Engineer: The target is a carboxymuconolactone decarboxylase family protein from Gammaproteobacteria, and the binder is a 69-residue minibinder.
Target sequence: MLQRIDFVKSHTSAFNTMLQMENYLSDISIGYKLKGLIKIRASMLNECAFCIDMHTSQARAKGESEQRIYALSAWRKSKLFNEEERIALALTEEITLTNPQDLSDQTYQQGLEQFGEKGFVEIIMQITAINAWNRIAIATRMEKSADGE
Starting binder sequence: DDDDDEDEEKYREELKKKILKRAEKQGRDVEVVEEAINKLPSEVLLYILMFVDDDNLFEALIEAAEAIK

The predicted pose of the binder on its target:
Amino acid sequence: MLQRIDFVKSHTSAFNTMLQMENYLSDISIGYKLKGLIKIRASMLNECAFCIDMHTSQARAKGESEQRIYALSAWRKSKLFNEEERIALALTEEITLTNPQDLSDQTYQQGLEQFGEKGFVEIIMQITAINAWNRIAIATRMEKSADGE
Amino acid sequence: DDDDDEDEEKYREELKKKILKRAEKQGRDVEVVEEAINKLPSEVLLYILMFVDDDNLFEALIEAAEAIK
Repeated sequence: MLQRIDFVKSHTSAFNTMLQMENYLSDISIGYKLKGLIKIRASMLNECAFCIDMHTSQARAKGESEQRIYALSAWRKSKLFNEEERIALALTEEITLTNPQDLSDQTYQQGLEQFGEKGFVEIIMQITAINAWNRIAIATRMEKSADGE
Repeated sequence: DDDDDEDEEKYREELKKKILKRAEKQGRDVEVVEEAINKLPSEVLLYILMFVDDDNLFEALIEAAEAIK
């Protein structure tokens, strides 16, 4: 499969705009473990193979278990995720998949109760950012740099 | 908690080490590169390390460090 536009090398202003989003996300109240689950699950839903590889590798490097990563595809039926994580995963699905229904009132209220208004907005921004990266990566067929060993 | 912070610090140090090793191989000013690294969050370092080839890596780091603030 041929690589398309080299987004990163040839469009640095656009790339840096996405990096500004990541800088914002680095300071939010949501911990890196929960961010990792959000990024992996969104990437699974969007079928972004590159993003799945990148974020599962990152999560493992930060101490996430293989068992929990494998269980993300069926997290509703798994006992490996606590209440906070389950609400974040539900938000991830309902904000990523807007058809046939958008974010339900139930999940919206659960998100507000669990995270507060500020934390809920921060989760929305994390979900938005990973969905944007998924779209960029798929549309441009992103690959690792040849020097990225 | 402290264990979570320790894992993140280890991860960040691995990214930093990879970037600095490539900087030394290319004869770049390691102090300038390290200063740029220290301004950037780990996720930004990851995206740059993963996507930018050696020819453009250090310019991308410096440009990102200047743009992110």
Every structure and binding effect discussed here is a computed prediction, and nothing has been measured. The first mutation is I48→V, in helix 3 of the binder. How does the mutant compare with the starting design?

Analyst: It ranks worse, so the starting design remains the best design so far. I48 packs against the target's L19, a helix residue. Valine is also greasy but smaller, so it probably fills less of the space beside L19. The mutant's predicted pose is too uncertain to show its new contacts.

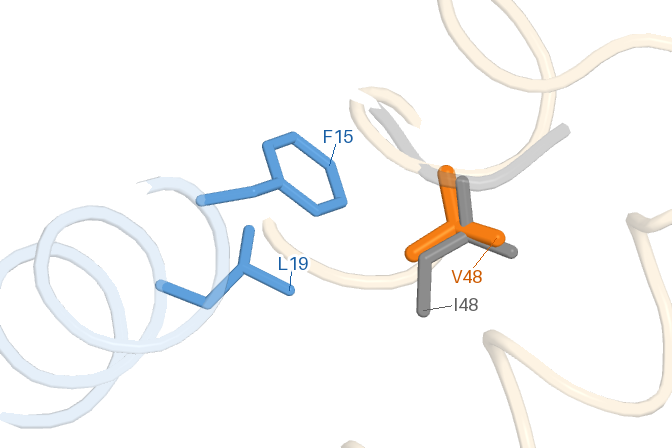
I48→V with target residues F15 and L19; the old side chain is gray, the new one orange and the target's residues blue. The close-ups each come from a single predicted structure, whose polar contacts are dashed; the description keeps to bonds found in a majority of the models.

Engineer: Now a double mutant, E8→S + A64→L. E8 is in helix 1 and A64 in helix 4.

Analyst: Predicted affinity is lower, and neither mutation is kept. E8 packs on the target's Y32 and forms a salt bridge with its K62, while A64 only grazes N16 and L19. Serine has no charge to offer K62, which may contribute to the loss. The two mutations come together, though, and the mutant's pose is unreliable, so the blame can't be divided.

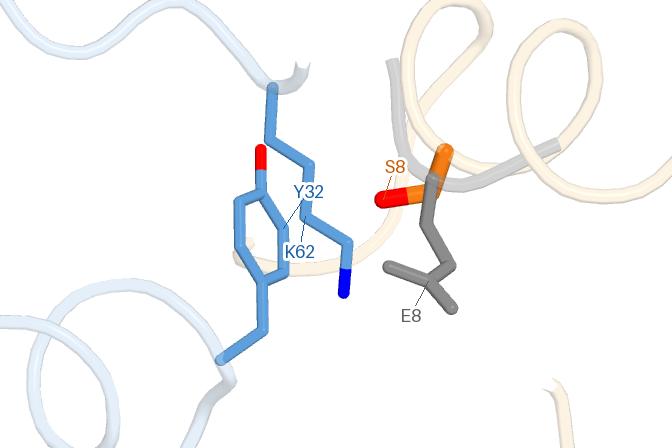
E8→S with target residues Y32 and K62.

Engineer: What about V44→Y in helix 3?

Analyst: This mutant is inferior by the score, and the starting design stays in place. V44 is a small side chain resting on the target's L19. Tyrosine is much bulkier, and a likely reason for the drop is that it doesn't fit in the same space. No dependable pose is predicted that would confirm this.

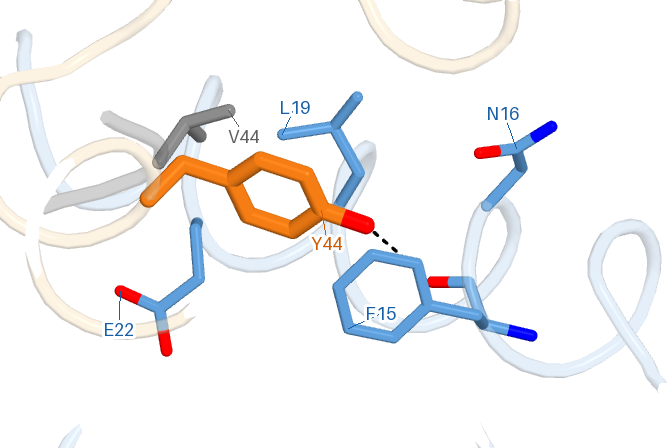
V44→Y with target residues F15, N16, L19 and E22.

Engineer: Back to position 48, this time with I48→S.

Analyst: The mutation is predicted to be harmful, and isoleucine stays. Serine is small and polar, so it is probably a poor partner for the greasy L19 that I48 packs against. As with valine here, the modelled placement is too uncertain to reveal replacement contacts.

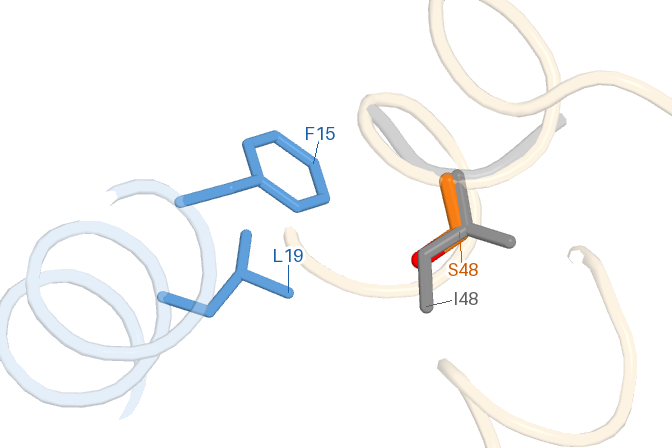
I48→S with target residues F15 and L19.

Engineer: Next is P41→L, in the loop just before helix 3.

Analyst: The mutant is expected to be a much weaker binder, so proline is retained. P41 packs on the target's S26. Leucine is greasy and gains little from a polar neighbor like serine, which may be part of the problem. That alone hardly accounts for so large a drop, and the uncertain pose offers no further clue.

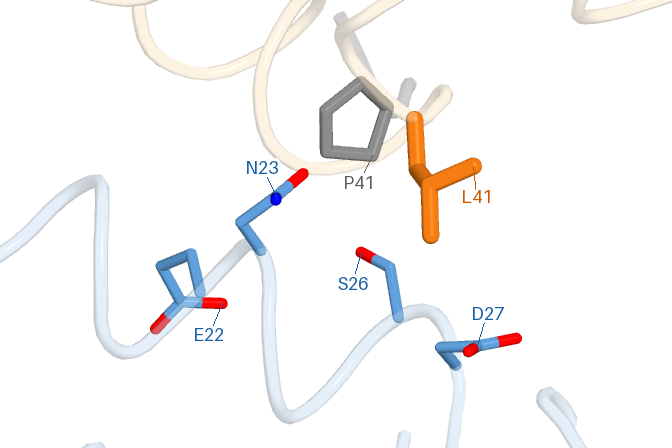
P41→L with target residues E22, N23, S26 and D27.

Engineer: Y47→R puts a positive charge in helix 3. What happens?

Analyst: It ranks far better and becomes the best design so far. Y47 packs on the target's F15, L19, E22, M54 and W133, and hydrogen-bonds to W133. R47 keeps the packing on L19 and W133, and adds a salt bridge with E22 and a hydrogen bond to H55. The likely gain is charge pairing with the acidic E22. Nearby contacts shift too: F51 now packs on W133 and M50 on F50, while M50 gives up its contacts with K144 and S145.

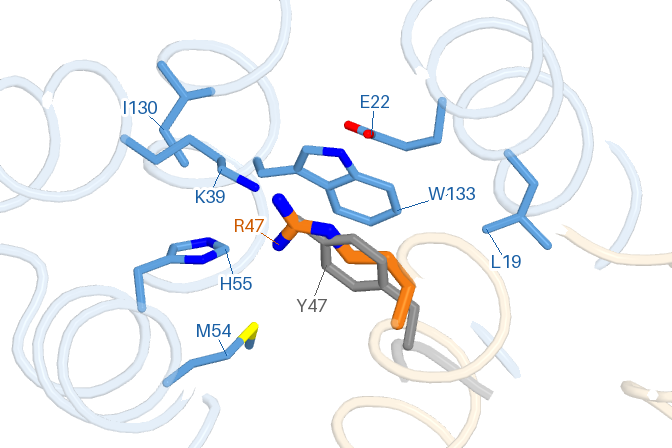
Y47→R with target residues L19, E22, K39, M54, H55, I130 and W133.

Engineer: With R47 in place, the next mutation is E63→Q in helix 4.

Analyst: The mutant ranks worse, and E63 is kept. The glutamate hydrogen-bonds to the target's N16. Glutamine is nearly the same size but uncharged, and in the model it makes only slight contact with T12 and N16. Losing the charge may weaken the interaction with this polar patch.

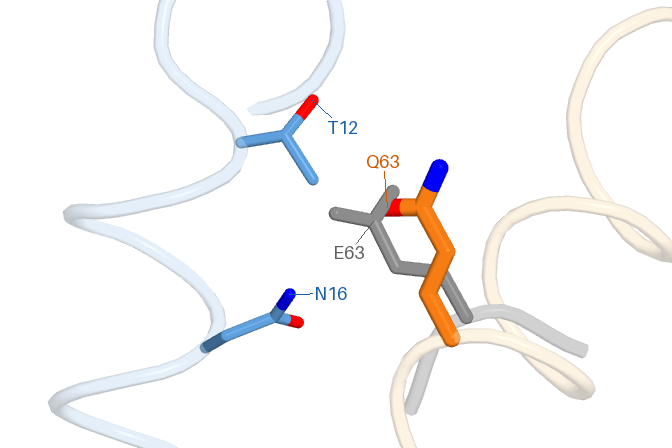
E63→Q with target residues T12 and N16.

Engineer: And E63→N at the same position?

Analyst: Predicted affinity is again lower, so the best design so far is unchanged. The hydrogen bond to N16 disappears, and N63 has no lasting contact with the target. Asparagine is both shorter than glutamate and uncharged, so it probably falls short of the target's helix.

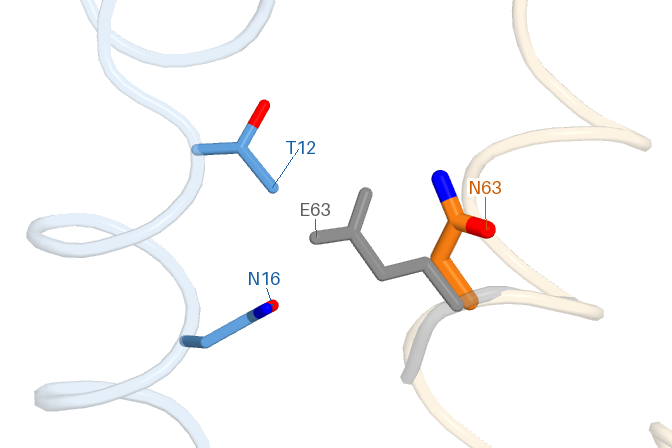
E63→N with target residues T12 and N16.

Engineer: Another double mutant: L46→K + V52→M. L46 is in helix 3, and V52 is in the loop after it.

Analyst: Together they are predicted to be very harmful, and both are dropped. L46 packs on the target's M54 and Q58, and V52 on V8 and F15. Lysine would bring a charge to a largely greasy contact, a plausible source of trouble. The pair doesn't show how much each mutation costs, and the mutant's pose can't be relied on.

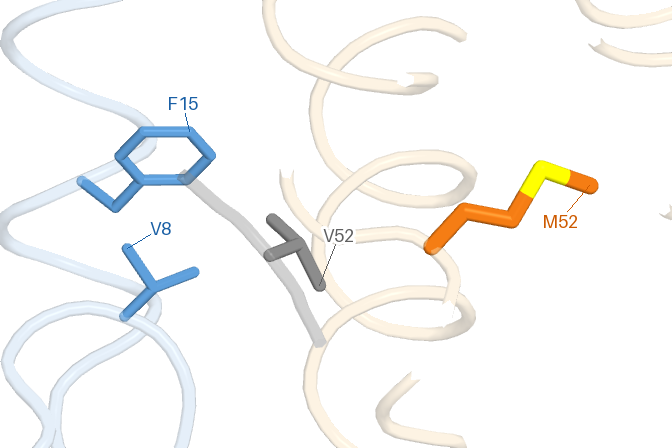
V52→M, laid onto the earlier design's pose, with target residues V8 and F15.

Engineer: V44→Q + N56→E is also a pair, with V44 in helix 3 and N56 in a loop.

Analyst: This mutant is far inferior by the score, so V44 and N56 both stay. V44 packs on L19, while N56 has only a light touch on the target's K9. Polar glutamine is probably a worse match for L19 than valine is. The new glutamate's share is unknown, since the mutations were combined and the resulting pose is unclear.

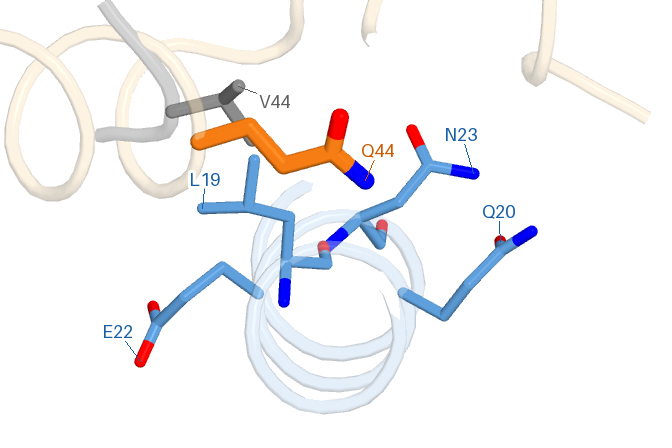
V44→Q, laid onto the earlier design's pose, with target residues L19, Q20, E22 and N23.

Engineer: What does E43→S do, at the start of helix 3?

Analyst: It is expected to make a weaker binder, and E43 remains. The glutamate forms a salt bridge with the target's K39 and a hydrogen bond to Q58, although it also sits close to E22, which has the same charge. S43 loses both of those bonds and instead hydrogen-bonds to the backbone of E22. Losing the charge partner for K39 is the likely cost.

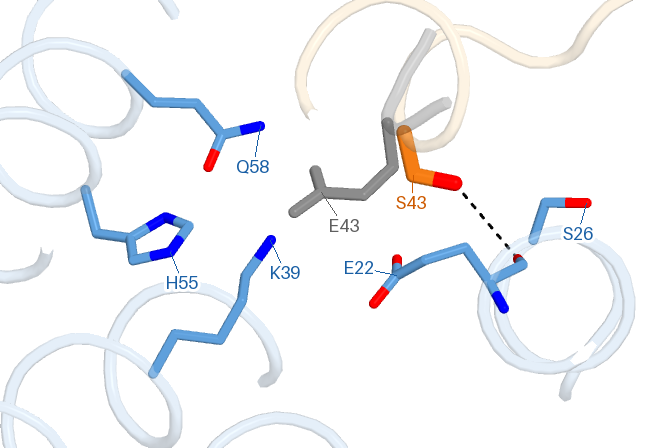
E43→S with target residues E22, S26, K39, H55 and Q58.

Engineer: Then E43→D, which keeps the charge.

Analyst: It still ranks worse, and the best design so far stands. D43 retains the salt bridge with K39 and the hydrogen bond to Q58, so charge alone isn't enough. Its shorter side chain no longer packs on E22. Around it, L46 loses M54 and R47 loses L19, which suggests that the fit of the neighboring residues suffers.

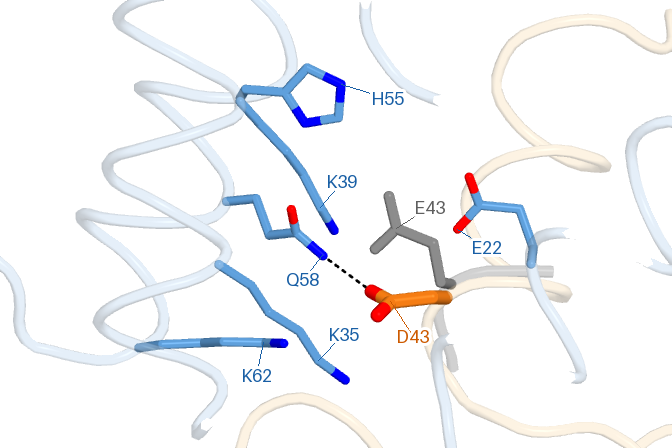
E43→D with target residues E22, K35, K39, H55, Q58 and K62.

Engineer: E8→D makes the same kind of change in helix 1.

Analyst: The mutant is inferior by the score, so E8 is kept. The contacts don't explain why: D8 still packs on the target's Y32 and pairs with K62, and the binder's D4 even gains a salt bridge with K33.

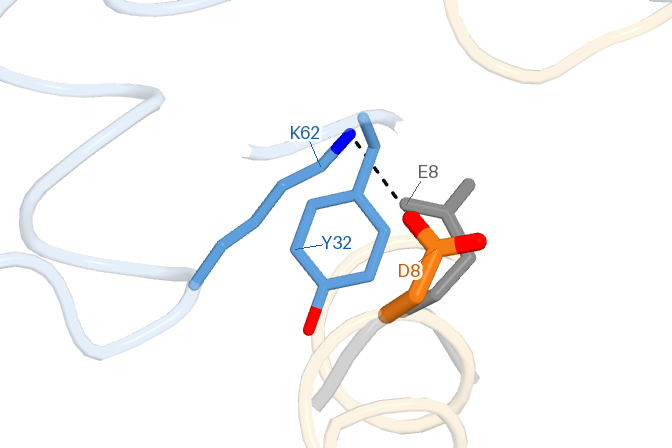
E8→D with target residues Y32 and K62.

Engineer: R47→Q takes the charge off position 47 again.

Analyst: Predicted affinity drops, and R47 stays. Q47 still packs on L19, E22 and W133, but the salt bridge with E22 and the hydrogen bond to H55 are gone. Since most of the packing survives, the missing positive charge is the likeliest reason. E43 also switches its salt bridge from K39 to K35.

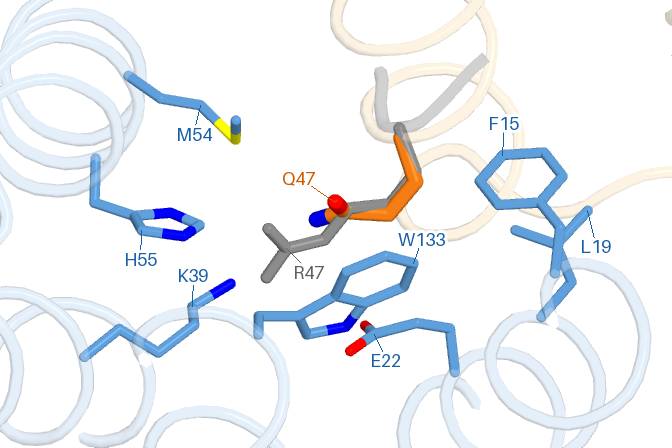
R47→Q with target residues F15, L19, E22, K39, M54, H55 and W133.

Engineer: How does L46→S fare, on its own this time?

Analyst: It is predicted to be harmful, and leucine is retained. L46 packs on M54 and Q58. S46 trades that for a hydrogen bond to Q58 and loses M54. A small polar side chain probably can't replace the greasy contact with methionine, even with Y11 gaining a hydrogen bond to Q58 nearby.

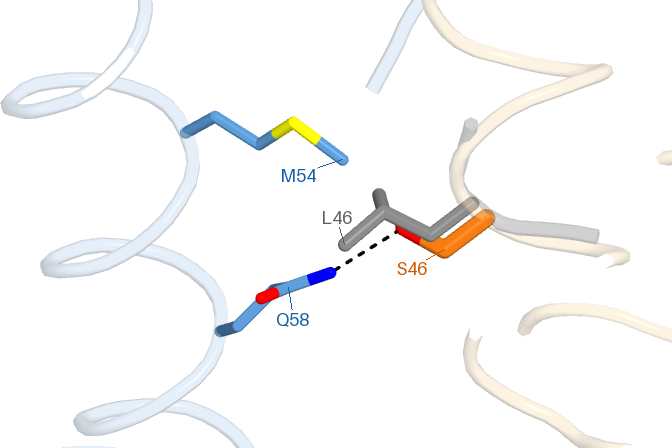
L46→S with target residues M54 and Q58.

Engineer: The next mutant is R22→K + P41→N, with R22 in helix 1 and P41 in the loop before helix 3.

Analyst: It ranks better and is now the best design so far. Residue 22 has no lasting contact with the target either before or after. At position 41, proline's packing on S26 is kept, and N41 adds hydrogen bonds to N23 and S26. A polar side chain plausibly suits this polar patch, but the test doesn't separate the two mutations.

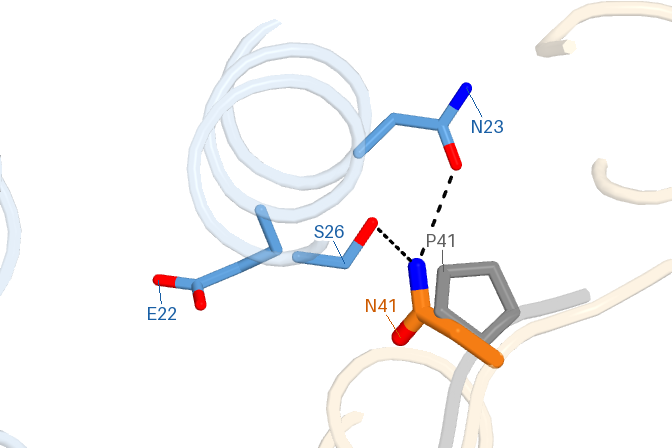
P41→N with target residues E22, N23 and S26.

Engineer: Against this new background, E8→D is tried again.

Analyst: This time it is predicted to be harmless, ranking about level, so the best design so far keeps E8. D8 holds the salt bridge with K62 but loses the packing on Y32. The shared negative charge may be what matters most here, with length counting for less.

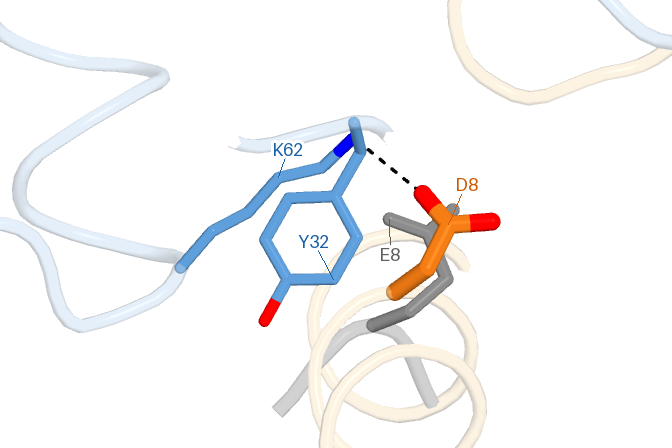
E8→D in the newer background, with target residues Y32 and K62.

Engineer: D7→V, one position earlier in helix 1, replaces a charge with a greasy side chain.

Analyst: The mutant is superior by the score and becomes the best design so far. D7 packs on K62, whereas V7 packs on both K62 and Y32. Valine is probably a better neighbor than aspartate for the aromatic ring of Y32, and E8 is still there to pair with K62.

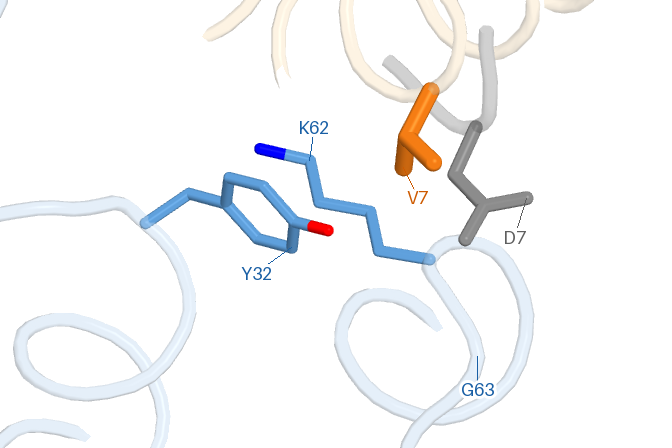
D7→V with target residues Y32, K62 and G63.

Engineer: Which design ends up on top, and what does it carry?

Analyst: The D7→V mutant is the overall best, and it is predicted to be far better than the start. It carries D7→V, R22→K, P41→N and Y47→R.
Final binder sequence: DDDDDEVEEKYREELKKKILKKAEKQGRDVEVVEEAINKLNSEVLLRILMFVDDDNLFEALIEAAEAIK

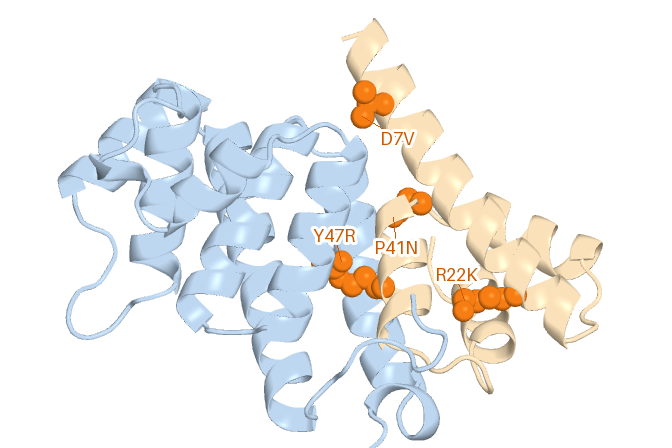
The whole final complex, with the target pale blue, the binder pale orange and the side chains that differ from the start shown as orange spheres.

Engineer: What does this target want from a binder?

Analyst: The predictions favor a greasy helix 3 edged with well-placed charges. Position 48 favors isoleucine against L19, since both valine and serine rank worse. Position 44 favors a small greasy side chain: tyrosine ranks worse, and so does glutamine, though only in a pair. Position 46 favors leucine beside M54 and Q58. Serine there ranks worse, and lysine was tested only together with V52→M.

Charge matters around that core. Position 47 favors arginine, facing E22, over both tyrosine and glutamine. Position 43 favors glutamate, which pairs with K39; aspartate keeps the pairing but still ranks worse. Position 63 favors glutamate near T12 and N16 over glutamine or asparagine. Position 8 favors an acid for K62, with aspartate ranking worse in one background and level in another.

At the edges, position 7 favors valine beside Y32. Position 41 seems to favor a polar side chain near N23 and S26, although asparagine arrived together with R22→K; leucine there is predicted to be very harmful.

The things to avoid are polar replacements in the greasy core, bulk at position 44, and the loss or shortening of the charged side chains at 43 and 63.